Side-chain changes in a minibinder against a type VI secretion protein

The target is a type VI secretion protein from Xanthomonadaceae.

Target sequence: MDTVSPTRVRPAGFRTLALTLVTAAALLGSGCSAPGGVKEAMGKSMEAFGLKKPSAPDINTEYSVPLRLYAGDNLNAGTEKKALALVVRIYQLKDTQRFEQAPFEAFLDEAREKEALGGDLIEVNEILMTPGQRHEVQQKLPGTASHLGVVALFRSPAASRWRFSFDSRKAIKDGITIGLHACAMTATDTPALTTTLSSAANSLSSVNCTKPRR

Starting binder sequence: SEEDDDKMKFYRRKLIKLLEQIFYVKSKKIREKLTKEYNKTVKELEAVNTFDSKIVVKFFKRQLDKVLALF

Here is the predicted structure of the unmutated complex.
Amino acid sequence: MDTVSPTRVRPAGFRTLALTLVTAAALLGSGCSAPGGVKEAMGKSMEAFGLKKPSAPDINTEYSVPLRLYAGDNLNAGTEKKALALVVRIYQLKDTQRFEQAPFEAFLDEAREKEALGGDLIEVNEILMTPGQRHEVQQKLPGTASHLGVVALFRSPAASRWRFSFDSRKAIKDGITIGLHACAMTATDTPALTTTLSSAANSLSSVNCTKPRR
Amino acid sequence: SEEDDDKMKFYRRKLIKLLEQIFYVKSKKIREKLTKEYNKTVKELEAVNTFDSKIVVKFFKRQLDKVLALF
Repeated sequence: MDTVSPTRVRPAGFRTLALTLVTAAALLGSGCSAPGGVKEAMGKSMEAFGLKKPSAPDINTEYSVPLRLYAGDNLNAGTEKKALALVVRIYQLKDTQRFEQAPFEAFLDEAREKEALGGDLIEVNEILMTPGQRHEVQQKLPGTASHLGVVALFRSPAASRWRFSFDSRKAIKDGITIGLHACAMTATDTPALTTTLSSAANSLSSVNCTKPRR
Repeated sequence: SEEDDDKMKFYRRKLIKLLEQIFYVKSKKIREKLTKEYNKTVKELEAVNTFDSKIVVKFFKRQLDKVLALF
């Protein structure tokens, strides 16, 4: 194996390989004594006898959603000229209600974030985006996760545009595409978007980077 | 300021490089030495003392914890 290739992995290599391997190893280490013998060696797939249930994914069935983050050249500039790096946090969720109700300040501190999201939070991953960067991954989710949340920690976050949530089960085929701009996120039109917005998610025309605080 | 932005880019690039080195090095002694340099660089980044530097500092502290947990 060529050990040099992984050295070029920007943030993506740390989030995916470590977590995925640990999960898979745990499952493999415990499975050996199935009463059905070799017929059930296909792991958690219990569809061997034609029992197909297209209902909610079971707890052991992972799925993937294409996730695309595209940073503009003005990334995180707010009302200024200079672009900055941007921390983007990606949430695996059981429900979006607490996620959508938490204030921006709760997402700035891990202890406060955990308190605000409570049992709805399954896992959070994060990436440091830089101006002009494209980040494209297959976001893995456990079957118990029904939603994906995205928070961008802008220096001057525009109202309603620093947080999006998606029904991740509706996004398996077409994925989620997010633009990251001076103070706001955009998303391509998708039925998966669960955040309530007063303007089109793919448009910046109603976005104001100036904070109303006086 | 433009000078603060240049410092942020410098420290960010240095920390990414150190983090990769910490991940791939096989010697525990060398990993500990690199970790000390990483933490020193995080303190220098924190001293920039802006909203963005504080957010980025927390990010790099979490990344180090995730990498060290592999060993």

All structures and binding outcomes here are computational estimates, and none has been measured.

The first step makes two changes to the binder, Tyr24Leu/Asp52Ser. Tyr24, in helix 1, has no steady target contact, while Asp52, in helix 3, hydrogen bonds to target Asn76 and rests against Leu84. Predicted affinity for the pair is essentially unaltered. The pose shifts, Leu24 finds no partner, and Ser52 only grazes target Asn76, Leu84 and Arg155, which suggests that the hydrogen bond is dispensable. The starting design remains the current lead.

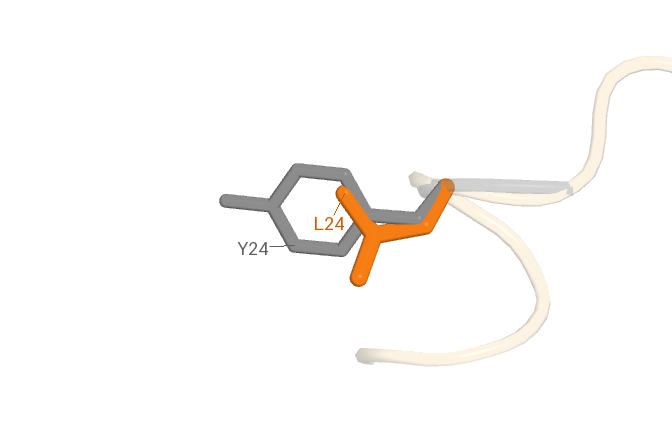
Tyr24Leu, with the old side chain gray and the new one orange; target residues, blue in other close-ups, are too distant to be drawn. The close-ups each come from a single predicted structure, whose polar contacts are dashed; the text goes by what most predictions agree on, which may be fewer bonds.

The next step is Arg62Lys, in helix 3. The binder's arginine lies against target Glu110 and Glu126, forming a salt bridge with the latter, close to the like charge of Arg89. Were the binder to take on this change, the expected result would be a large loss of binding. Lys62 bridges to both glutamates and is still near Arg89, but the binder adopts a different pose. Positive charge alone seems insufficient; arginine's flat guanidinium group may set a geometry that lysine cannot reproduce.

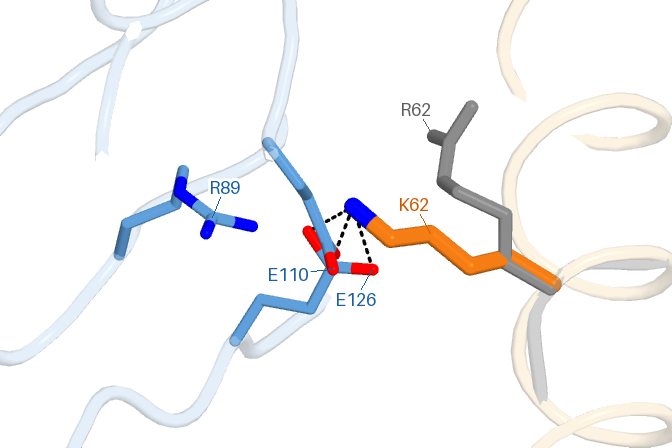
Arg62Lys with target Arg89, Glu110 and Glu126.

Glu2Val replaces a residue at the start of the binder's helix 1 that leans on target Lys82. It likely makes the binder neither tighter nor looser than the current lead, according to the prediction. Val2 holds no steady contact, and in the shifted pose binder Asp52 loses its hydrogen bond to target Asn76. Neither interaction appears to contribute much. The change is not kept.

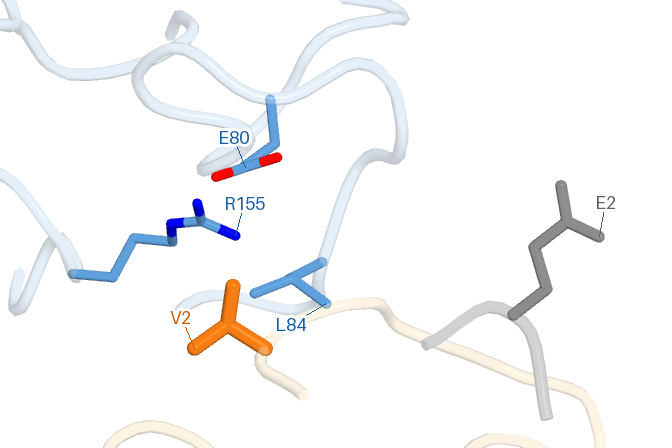
Glu2Val with target Glu80, Leu84 and Arg155.

Phe60Tyr adds a hydroxyl to a helix 3 ring that sits against target Leu128. Predicted affinity is severely compromised. Tyr60 keeps that contact and hydrogen bonds to target Glu40, but the pose shifts, separating binder Arg12 from target Leu128 and binder Phe51 from target Phe104. The bond from binder Asp52 to target Asn76 also goes. A new hydrogen bond can apparently cost more in displaced packing than it returns.

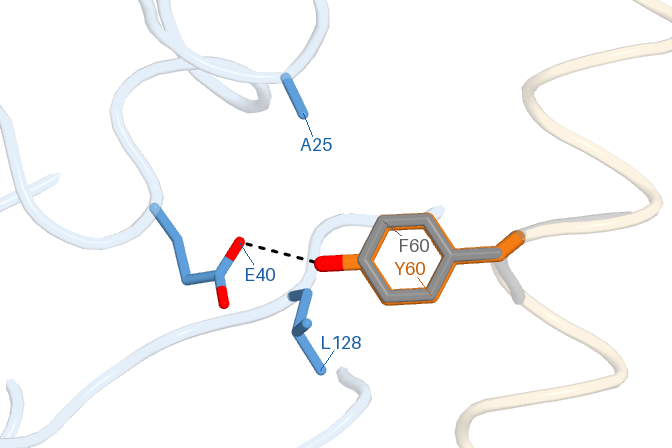
Phe60Tyr with target Ala25, Glu40 and Leu128.

Arg62Tyr puts an aromatic ring in place of the binder arginine that meets target Glu110 and Glu126. Were the binder to adopt it, modelled binding would fall sharply. No reliable pose emerges, so there are no new contacts to inspect. A neutral tyrosine cannot form the salt bridge to Glu126, which is a plausible cause.

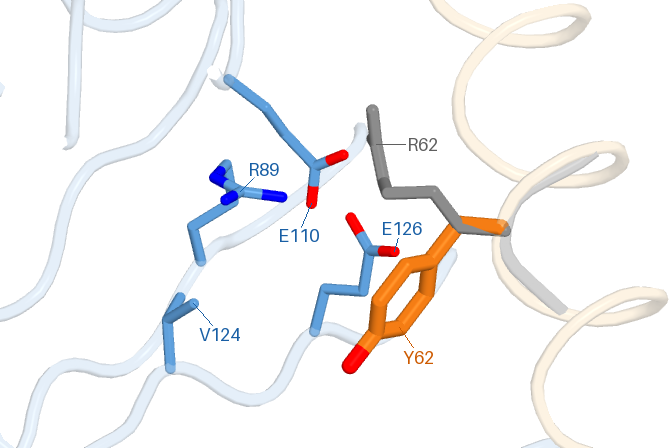
Arg62Tyr with target Arg89, Glu110, Val124 and Glu126.

Phe51Trp/Arg62Ala enlarges the helix 3 ring that nestles among target Phe104, Leu108 and Arg155, and trims away the arginine paired with target Glu126. The pair is predicted to make a far looser binder than the current lead. The variant cannot be placed on the target with confidence. Losing arginine could be enough, given the other replacements at position 62, so tryptophan's own effect remains unknown.

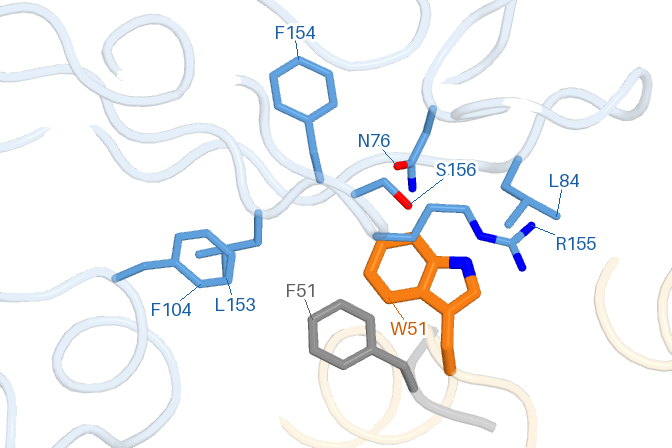
Phe51Trp with target residues including Phe104, Leu153, Phe154 and Arg155.

Phe59Arg/Val67Arg brings two positive charges into helix 3. Binder Phe59 covers target Val87, Glu126, Ile127 and Leu128, whereas Val67 has no regular partner. Computed affinity is badly compromised, and no dependable pose is found. Putting a charge onto largely nonpolar strand residues is probably costly, although this step does not separate the two changes.

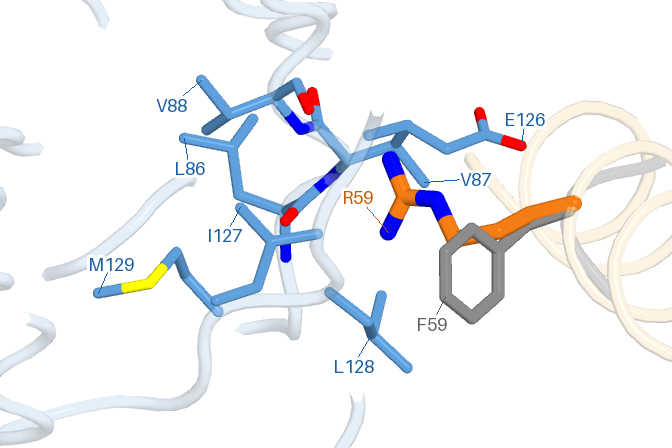
Phe59Arg with target residues including Val87, Glu126, Ile127 and Leu128.

Glu20Leu swaps a charged helix 1 residue, which makes no lasting target contact, for a hydrophobic one. Were the binder to carry it, the predicted result would be a large loss of binding. The pose shifts and Leu20 merely brushes target Thr20. The contacts do not explain a loss of this size. The starting design is still the current lead.

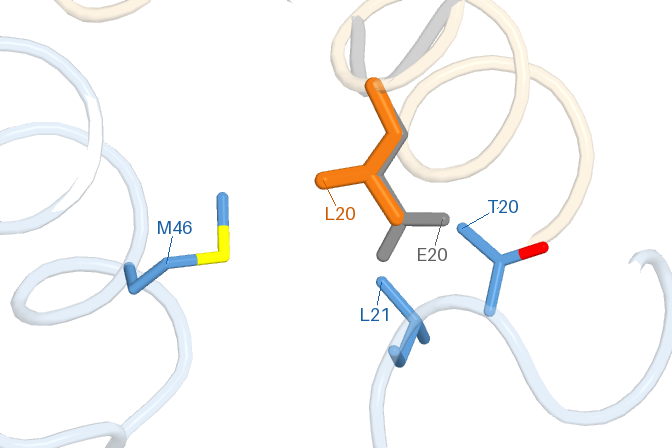
Glu20Leu with target Thr20, Leu21 and Met46.

Asp52Met revisits the binder aspartate that hydrogen bonds to target Asn76 and touches Leu84. By prediction, it makes a tighter binder than the current lead. Met52 gives up the hydrogen bond and lies against target Leu84 and Arg155. As the pose shifts, binder Asp6 reaches target Lys82 and binder Met8 reaches target Leu84. A long, flexible, nonpolar side chain probably fits against the leucine and the arginine's hydrocarbon stem better than the short aspartate or serine. Asp52Met is carried forward into the current lead.

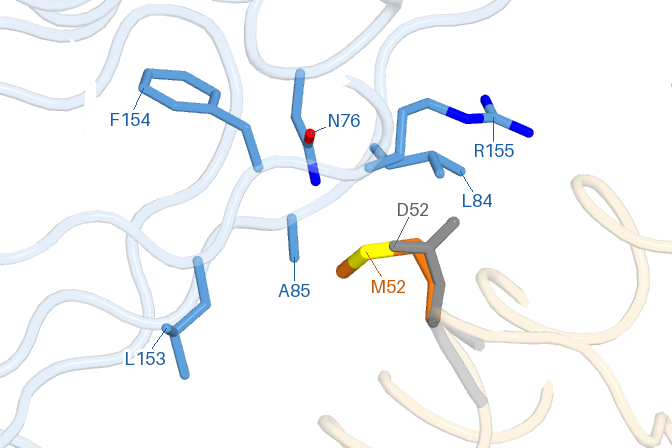
Asp52Met with target residues including Asn76, Leu84 and Arg155.

Lys58Arg/Phe60Val alters two helix 3 residues. In the current lead, Lys58 hydrogen bonds to the backbone of target Leu108 and forms a salt bridge with Asp109, while binder Phe60 touches target Leu128. Predicted affinity for the pair is heavily compromised. The model offers no trustworthy pose. Valine may be too short to reach Leu128, or arginine may fit the lysine's site poorly; either or both could be responsible.

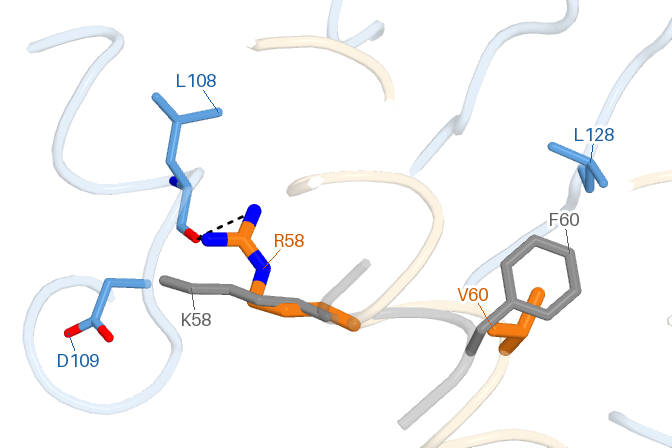
Lys58Arg/Phe60Val with target Leu108, Asp109 and Leu128.

Ile16Asp/Lys17Ser changes neighbors in helix 1, neither of which steadily touches the target. Were the binder to take on both, binding would be expected to drop steeply. The new residues make no steady contact either, but the pose shifts: binder Asp5 and Asp6 leave target Lys82, and Asp5 also leaves target Leu84. Aspartate and serine both form helices relatively poorly, so the effect may be indirect, through a less well supported helix 1.

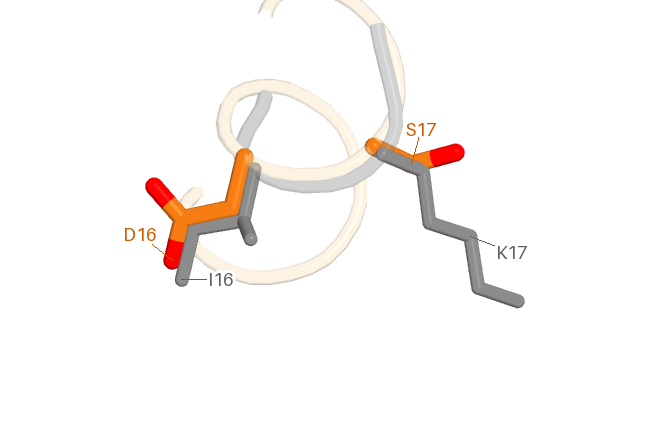
Ile16Asp/Lys17Ser, with no target residue near enough to be drawn.

Ile16His/Phe59Ile combines another change at the noncontacting position 16 with replacement of the binder ring that spans target Val87 and Glu126 through Leu128. This likely makes a much looser binder in the model, which yields no convincing pose. Isoleucine is hydrophobic but lacks the ring's broad face, which may matter here. Both variants at position 16 also fare poorly, however, so the loss cannot be assigned to Phe59Ile alone.

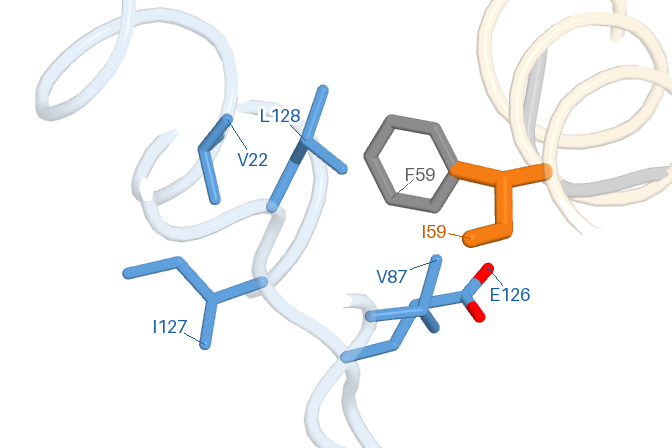
Phe59Ile with target Val22, Val87, Glu126, Ile127 and Leu128.

Phe51Ile changes only the binder ring that meets target Phe104, Leu108 and Arg155. Modelled affinity is greatly compromised. Ile51 keeps no steady hold on the target, and in the shifted pose binder Met52 parts from target Leu84, as do binder Asp5 and Asp6 from target Lys82. Hydrophobicity alone appears inadequate: the site probably needs the reach and flat surface of phenylalanine.

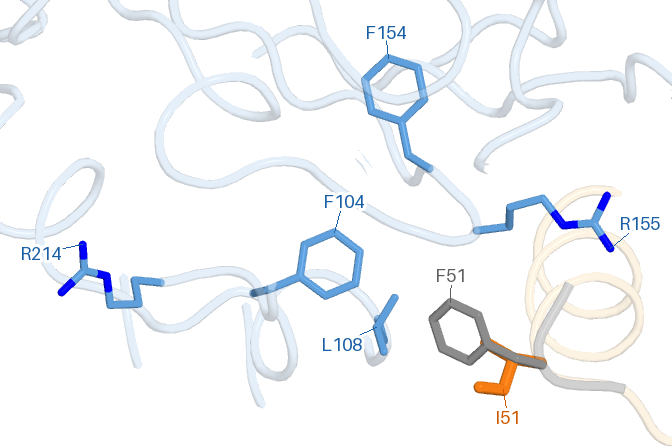
Phe51Ile with target Phe104, Leu108, Phe154, Arg155 and Arg214.

Val67Ser places a small polar residue late in helix 3, where valine has no consistent target contact. Were the binder to adopt it, predicted binding would hardly change. The pose shifts, and serine is likewise unengaged. This tolerance hints that Phe59Arg was the more harmful half of the earlier pair, though arginine at 67 could behave differently from serine. The current lead keeps Val67.

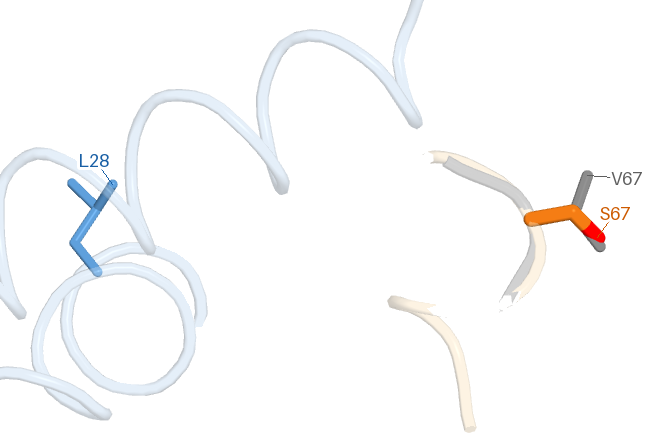
Val67Ser with target Leu28.

Phe23Tyr/Tyr24Leu changes two helix 1 rings, both without steady target contacts in the current lead. The resulting binder is expected to be neither tighter nor looser. The pose shifts and Tyr23 settles against target Leu21, while binder Leu24 still has no partner. An extra contact evidently need not bring a net gain, and the pair is not carried forward.

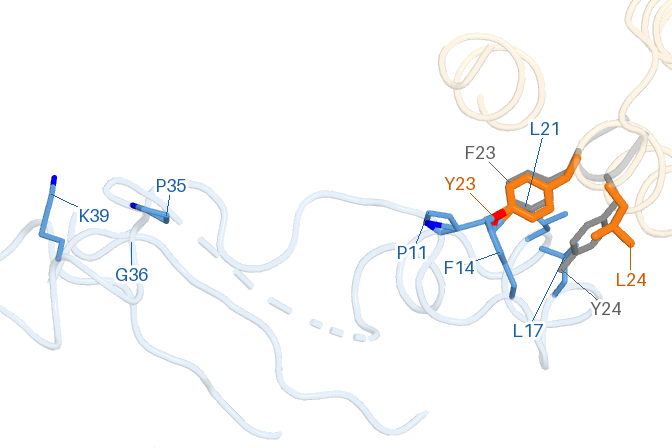
Phe23Tyr/Tyr24Leu with target residues including Phe14, Leu17 and Leu21.

Tyr24Leu/Val56Tyr pairs the same leucine with a larger side chain in helix 3. Neither old residue is in regular contact with the target. Predicted affinity for the pair is improved. Tyr56 hydrogen bonds to the backbone of target Ala85 and presses against Ala85 and Leu128, while binder Leu24 stays unengaged. In the shifted pose, binder Phe23 gains target Val22, and binder Asp5 and Asp6 lose their packing against target Lys82. Tyrosine plausibly spans a gap that valine cannot, but neither change is tested alone, so the gain belongs to the pair. Both join Asp52Met in the current lead.

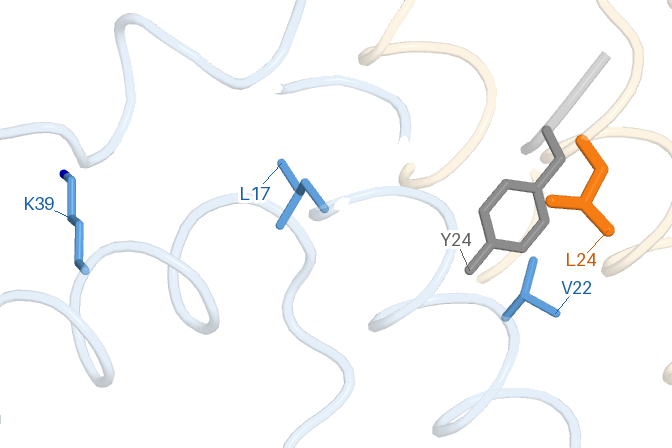
Tyr24Leu with target Leu17, Val22 and Lys39.

Lys9Met removes a charge from helix 1 at a position with no stable target contact. Were the binder to take it on, computed binding would stay about the same. Met9 rests on target Leu84, and the shifted pose returns binder Asp5 and Asp6 to packing against target Lys82. It also brings binder Arg13 near target Arg15, and repulsion between them may offset the added packing. The change is not kept.

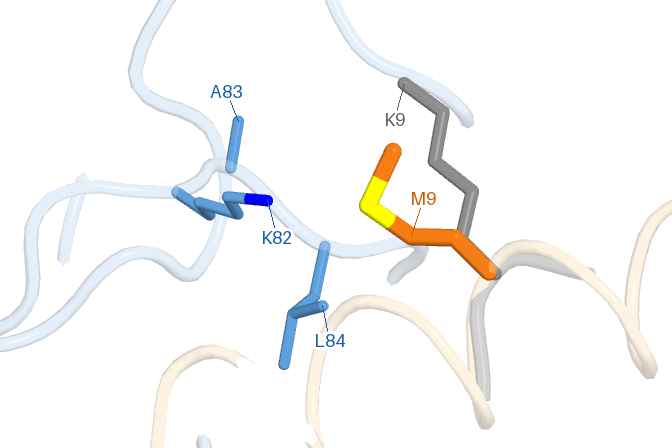
Lys9Met with target Lys82, Ala83 and Leu84.

The best design overall carries Tyr24Leu/Asp52Met/Val56Tyr. It is predicted to bind far better than the starting design, and its interface is modelled with confidence.

Final binder sequence: SEEDDDKMKFYRRKLIKLLEQIFLVKSKKIREKLTKEYNKTVKELEAVNTFMSKIYVKFFKRQLDKVLALF

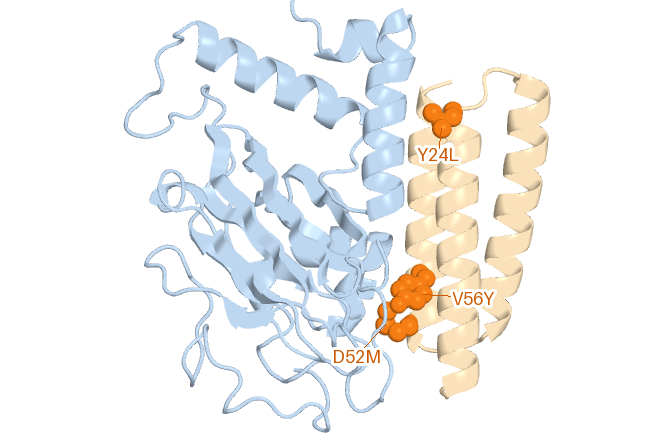
The whole final complex, with the target pale blue, the binder pale orange and the side chains that differ from the start shown as orange spheres.

Against this target, the predictions favor an interface carried by the binder's helix 3. They favor phenylalanine at 51, against target Phe104, Leu108 and Arg155, and at 60, against target Leu128. Binder Phe59, over target Val87 and Glu126 through Leu128, also looks worth keeping, though it is only changed in pairs. Binder Ile55, never varied, adds nonpolar contact with target Val87, Leu108 and Leu153. The preferred additions are a long nonpolar methionine at 52, beside target Arg155, and, together with Leu24, a tyrosine at 56 that both packs and bonds to the backbone of target Ala85.

Around this packing, the predictions favor arginine specifically at binder position 62, paired with target Glu126. The best design also retains binder Gln63, bonded to that glutamate, and binder Lys58, which engages target Asp109 and the Leu108 backbone. Helix 1 lends support, with its acidic residues meeting target Lys82 and Arg155.

The predictions disfavor replacing the interface phenylalanines with branched or charged residues, adding a hydroxyl at 60, or treating lysine as a substitute for Arg62. Binder positions 2, 9 and 67 accept valine, methionine and serine respectively, without predicted benefit. Lack of contact does not make a position free to change, however: Glu20Leu and Ile16Asp/Lys17Ser both bring large predicted losses.